The target was a bacterial RidA family protein.

Target sequence: MGKAINGTGVAPAIGPYSAAIVTGDLLFCSGQLGMDPATGDLRDGVAAQAEQALVNLRALLAAAGFGVEHVVKCTIFLTNLADFATVNEIYGRTFSEPYPARSTVQVAGLPKGGLVEIEAIAQRVG

Starting nanobody, numbered sequentially like the target: QVKLQQSGGGLVQPGGSLRLSCAASESILRFYIPGWYRQAPGNQRELVATIGPNGSTKYADSVKGRFTISRDNAKNTVYLQMNNLEPGDTAVYYCNLKRLQLFLEDERYWGQGTQVTVSS

Predicted complex (target, then binder):
């Protein structure tokens, strides 16, 4: 049985899903958009959206008792792979070695018209 | 259709305080971003403050430290506590609810407005 995560600074779940589920030592995070949780608006442009998505991910991890150092897998969804270099640079500021495993894919669209979405799986001992 | 009823407002001297209220006709718990906007004569309507479902807030720079947005989900009501009021805060204040949607445009609902006047 998993436990749903919520808290201040966590981006709201806008539908029948949880922001994250903790089960045992694993945390499964829903994909984070570049949406400001105080306004519900996307930031302007893919760079600002990637920064906000990672801020949202950090807040979600913290609410669950995890940190970026516990992330073992990320998936990056882009509406345009031409944005990869920009997003990758911003992503790289958040993580350090050993880096999470990662997939990056282009999708036909993202919720709210987003340009980037980032999801994570995290694991901690204890 | 969500209906918004505002109350509060009025005339106050500089340095004074007012509390604005905005009651919604239905639950505003999960999918709504309440906010306060204001419009002074000759100006465009501007954001004052918003509060997300999980308590995250955003304030216009001109009101930070003086105004506080809050929500009472049991009463479906949003508040704006305005302290240390200045003449520049004189405006019609509007409450707004933004209903978030993943794949449709967000909807907005507006209250009727209330006048706040800070006279020297």
């Amino acid at each position: 049985m998993g436990k749903a995560i919520n808290g201040t600074g966590v981006a709201p779940a806008i539908g029948p899903y949880s922001a994250a589920i903790v089960t045992g030592d694993l945390l499964f995070c829903s994909g984070q958009l570049g949406m400001d949780p105080a306004t519900g608006d996307l930031r302007d442009g893919v760079a600002a959206q990637a920064e906000q998505a990672l801020v949202n991910l950090r807040a979600l991890l913290a609410a669950a008792g995890f940190g970026v150092e516990h992330v073992v897998k990320c998936t990056i969804f882009l509406t345009n792979l031409a944005d990869f270099a920009t997003v990758n640079e911003i992503y790289g500021r958040t993580f350090s070695e050993p880096y999470p495993a990662r997939s990056t894919v282009q999708v036909a669209g993202l919720p709210k018209g987003g340009l980037v979405e980032i999801e994570a799986i995290a694991q901690r001992v204890g | 259709q969500v209906k918004l009823q505002q109350s509060g407002g009025g005339l106050v001297q500089p340095g004074g305080s007012l509390r604005l209220s905005c009651a919604a006709s239905e639950s505003i718990l999960r999918f709504y971003i309440p906010g306060w906007y204001r419009q002074a004569p000759g100006n465009q309507r501007e954001l004052v403050a918003t509060i997300g479902p999980n308590g995250s807030t955003k304030y216009a720079d001109s009101v930070k430290g003086r105004f506080t947005i809050s929500r009472d989900n049991a009463k479906n009501t949003v508040y704006l506590q305005m302290n240390n009021l200045e003449p520049g805060d004189t405006a019609v204040y509007y409450c707004n609810l933004k209903r978030l949607q993943l794949f449709l445009e967000d909807e907005r609902y507006w209250g009727q407005g209330t006048q706040v006047t800070v006279s020297s």

Every structure and outcome here was predicted by computer, and none was tested at the bench.

The first candidate was T50K+N54Y+L102K. Binder T50 and N54 had hydrogen-bonded to the target backbone at A38 and V10, while L102 lay against target I14 and P111. If I had to sum up the prediction in a word, it'd be worse, so the starting design remained the reference. Y54 spread over the target's N6–P12 loop, but both hydrogen bonds disappeared and K102 left I14. Lysine probably suited that hydrophobic patch poorly.

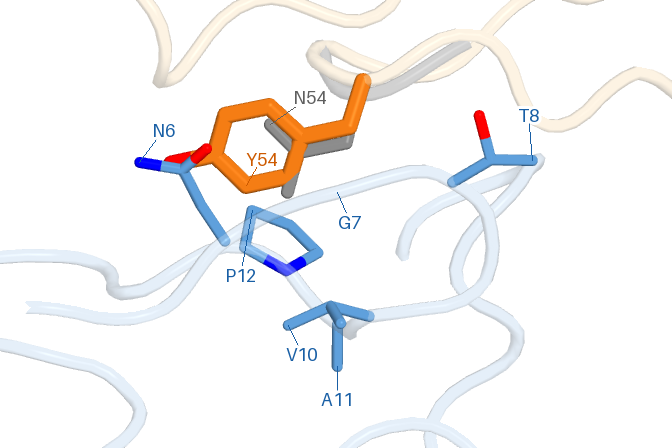
N54Y beside target N6, V10 and P12, with the old side chain gray, the new one orange and target residues blue. Only one of the repeated predictions is pictured each time, with dashes for its possible hydrogen bonds; the text counts only contacts that most of the models share.

L100V+L102V shortened two CDR3 leucines, both touching target I14. Seemingly, predicted affinity was lower than the reference's. Both valines still reached I14, but position 102 lost its backbone hydrogen bond with target K112, perhaps loosening the loop.

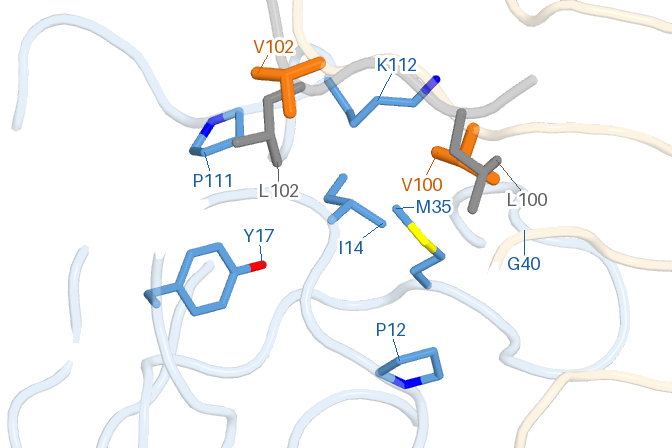
L100V+L102V near target I14, P111 and K112.

R30I+N54D changed an arginine that grazed target A13 and the asparagine bonded to target V10. This binder was predicted to be a comparable hit, and the reference stayed. I30 remained peripheral, while D54 traded its hydrogen bond for contact with target T8, G9 and P37, apparently an even exchange.

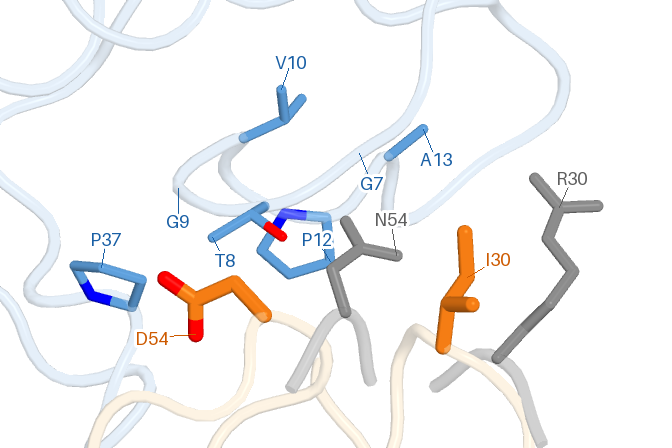
R30I+N54D near target G9, V10 and A13.

G52N+S56A came next, in CDR2. G52 had hardly reached target P37 and A38, whereas S56 rested on both and bonded to the target's G9 backbone. Taken as a pair, these mutations appeared to favor predicted binding, and they became the reference. N52 nestled against target P12, P37 and A38, hydrogen-bonding to the P37 backbone, and binder K58 gained a salt bridge with target D36. Filling the space beside the glycine plausibly outweighed losing the serine's bond.

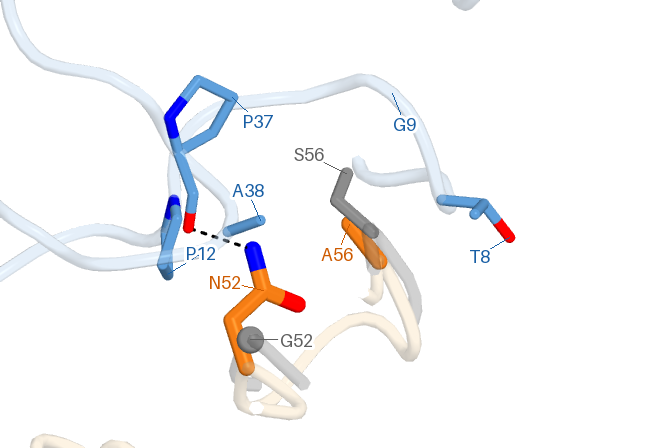
G52N+S56A near target P12, P37 and A38.

In P53M+L100V+F103W, the outgoing residues had touched target P12, I14 and G40, and P111, respectively. The point to note here was improved predicted affinity, so all three were carried forward. M53 stayed on P12, V100 added target M35 and K112, and W103 extended to target L110. The larger ring may have helped by covering more hydrophobic surface, though no mutation was tested alone.

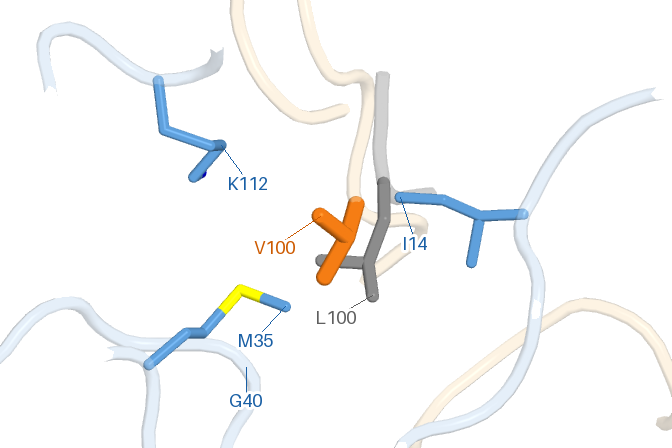
L100V among target I14, M35, G40 and K112.

Q101V+L102H replaced a glutamine that brushed target K112 and the leucine on target I14 and P111. In short, the prediction was much worse. H102 reached target Y17, but the backbone bond to K112 now came from V101. That shift, or a polar ring on a greasy patch, might explain the drop.

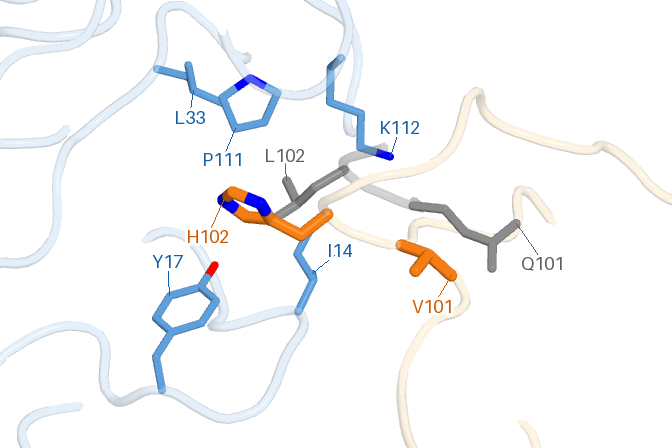
Q101V+L102H near target I14, Y17 and K112.

M53Y+L102W changed that same leucine, along with the methionine on target P12. Modelled affinity came out higher, making this the new reference. Y53 stayed on P12. W102 kept the leucine's contacts, including the K112 backbone bond, added target L33 and M35, and hydrogen-bonded to target Y17. An indole offers a broad hydrophobic face and an NH donor, which seemed to suit this pocket, although Y53 may have contributed.

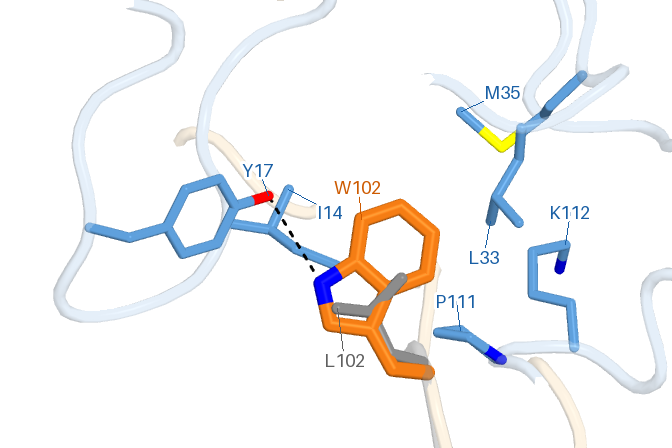
L102W among target I14, Y17, L33, M35 and P111.

N52G+L104G removed the asparagine bonded to target P37 and a leucine with no lasting target contact. The resulting binder was a far weaker predicted hit. G52 scarcely reached the target, and binder N54 lost a hydrogen bond it had acquired with target N6. That suggested N52 supported its neighbors, though glycine at 104 could also have made CDR3 floppier.

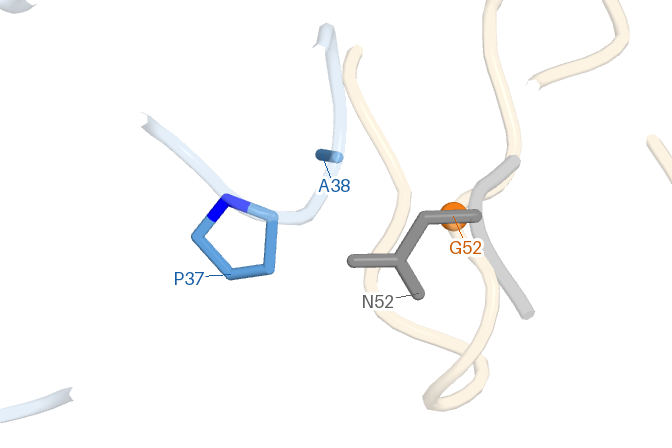
N52G beside target P37 and A38, with the old binder laid onto the new pose.

I33P+V100Y altered residues that sat on target A38 and T39, and on target I14, respectively. Together they appeared to disfavor predicted binding strongly. No reliable pose emerged, so I could only speculate that proline distorted the strand or tyrosine crowded the interface.

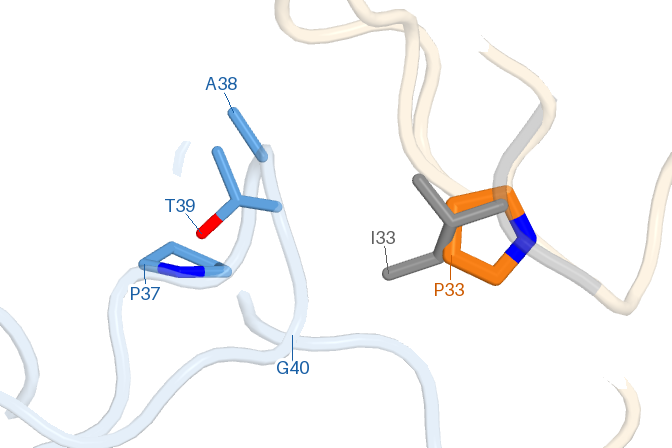
I33P near target A38 and T39, laid onto the earlier design's pose.

K98R+W102P+W103F changed the lysine that paired with target D41 and bonded to the T39 and G40 backbone, plus both tryptophans flanking target P111. Of note, predicted affinity weakened sharply. R98 preserved the lysine's interactions, but P102 kept only I14 and the K112 backbone bond, and F103 only P111. Lost tryptophan coverage was the likeliest cause.

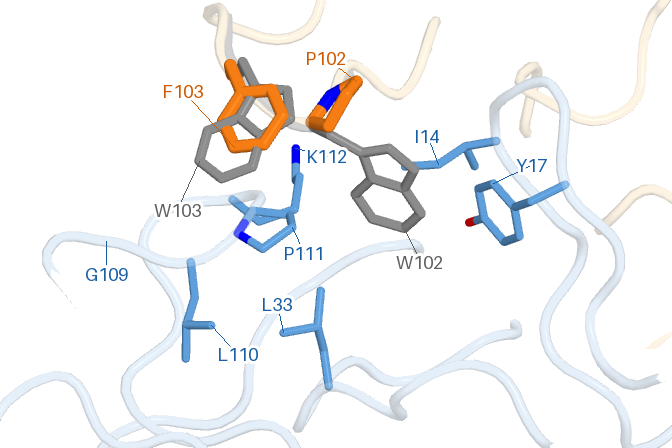
W102P+W103F near target I14, Y17, L110 and P111.

A56T+D106L replaced an alanine on target A38 and an aspartate that paired with target K112 while lying near the like-charged target D41. My verdict on this prediction would be far worse. The binder could not be placed with confidence. Leucine cannot form that salt bridge, and threonine may have been too bulky, but neither explanation was isolated.

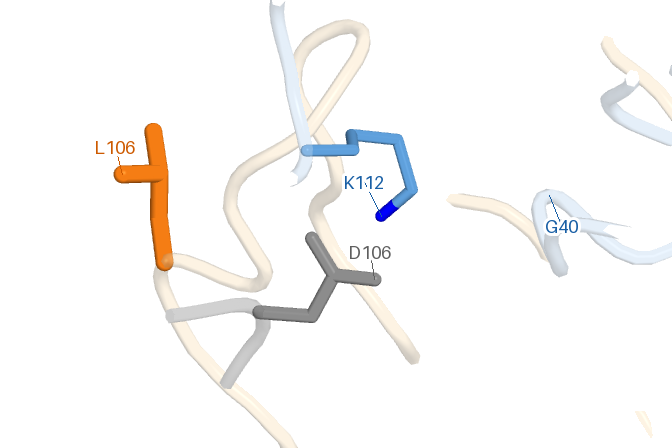
D106L near target G40 and K112, laid onto the earlier design's pose.

I51P+N54T involved an isoleucine at the fringe of target A38 and the asparagine that by now bonded to target N6 and the G7 and V10 backbone. Expected affinity was much lower than the reference's. With the pose uncertain, contacts offered no explanation, though proline might have disrupted the strand entering CDR2.

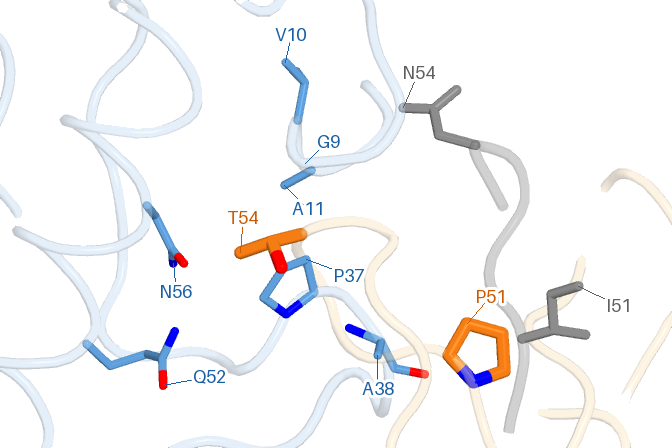
I51P+N54T near target V10, P37 and A38, laid onto the earlier design's pose.

K98V+W102P swapped out the lysine paired with target D41 and the tryptophan bonded to target Y17. This too was a much weaker predicted hit, with no dependable pose. P102 had still docked alongside arginine at 98, so the missing positive charge may have compounded the damage.

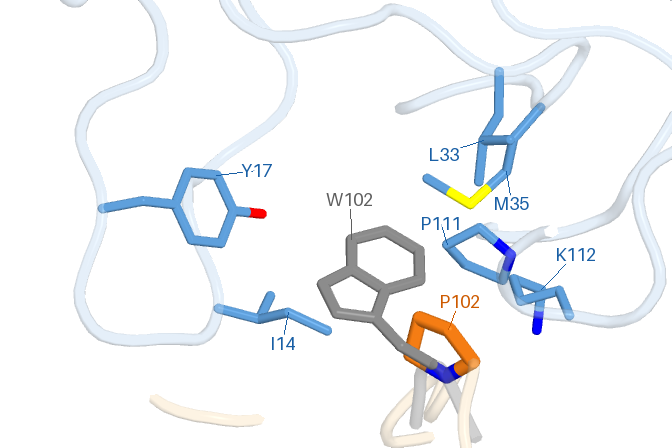
W102P near target Y17, L33 and M35, laid onto the earlier design's pose.

In R30N+F31M+K58L, R30 had skimmed target P12 to I14, F31 had leaned on I14, and K58 had paired with target D36. Taken as a set, these mutations appeared highly unfavorable for modelled binding. No trustworthy pose resulted, and the forfeited salt bridge was only one possible reason.

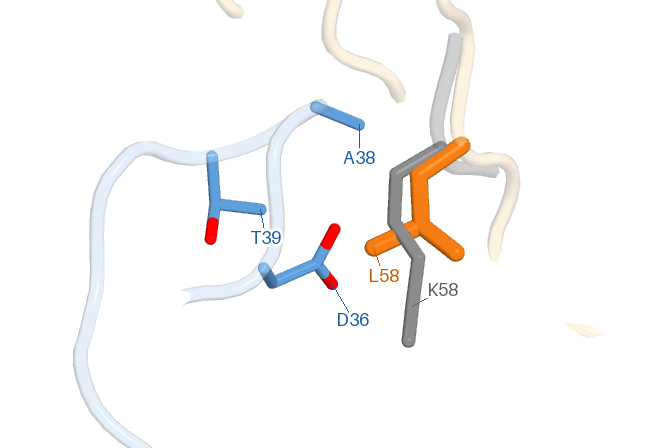
K58L near target D36, A38 and T39.

T50S+A56F+W102Y changed two residues touching target A38, along with the tryptophan in the pocket. The thing to note was a steep fall in predicted affinity. S50 kept the threonine's backbone bond, and F56 lay on target P37 and A38. Y102 retained the tryptophan's packing but lost the bond to target Y17, while binder F31, I33 and N52 each shed contact. Either that missing bond or displacement by the bulky F56 could have been responsible.

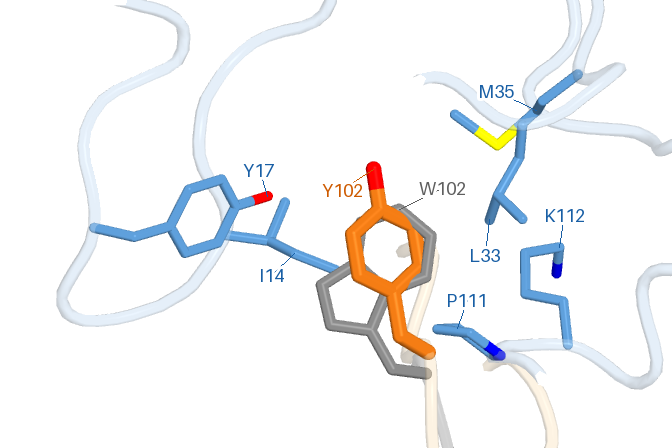
W102Y among target I14, Y17, L33, M35 and P111.

The best design overall was therefore the M53Y+L102W candidate, which differed from the start by G52N+P53Y+S56A+L100V+L102W+F103W. It had a confidently modelled interface and was predicted to bind far better than the starting nanobody.

Final sequence: QVKLQQSGGGLVQPGGSLRLSCAASESILRFYIPGWYRQAPGNQRELVATINYNGATKYADSVKGRFTISRDNAKNTVYLQMNNLEPGDTAVYYCNLKRVQWWLEDERYWGQGTQVTVSS

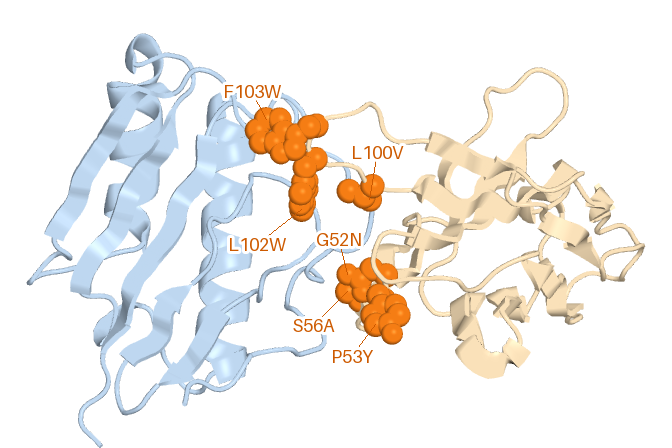
The final complex, with the target pale blue, the binder pale orange and the changed side chains as orange spheres.

So what did this target want? In CDR3, the predictions favored tryptophan at binder position 102, filling the pocket of target I14, L33, M35 and P111 while bonding to Y17. They favored another tryptophan at 103, over target G109 to P111, with valine accommodated at 100.

In CDR2, they favored modest polar side chains that could bond to exposed target backbone: T50 to A38, N52 to P37, and N54 to G7 and V10. Binder Y53 covered target P12, and position 56 did well with alanine. Binder F31 and I33 added hydrophobic contact, while binder K58, K98 and D106 met opposite charges at target D36, D41 and K112.

The predictions argued against giving up those salt bridges, placing proline at 33, 51 or 102, returning 52 to glycine, enlarging 56, or replacing W102. Because the mutations always came in groups, those warnings were firmer for the combinations than for any single change.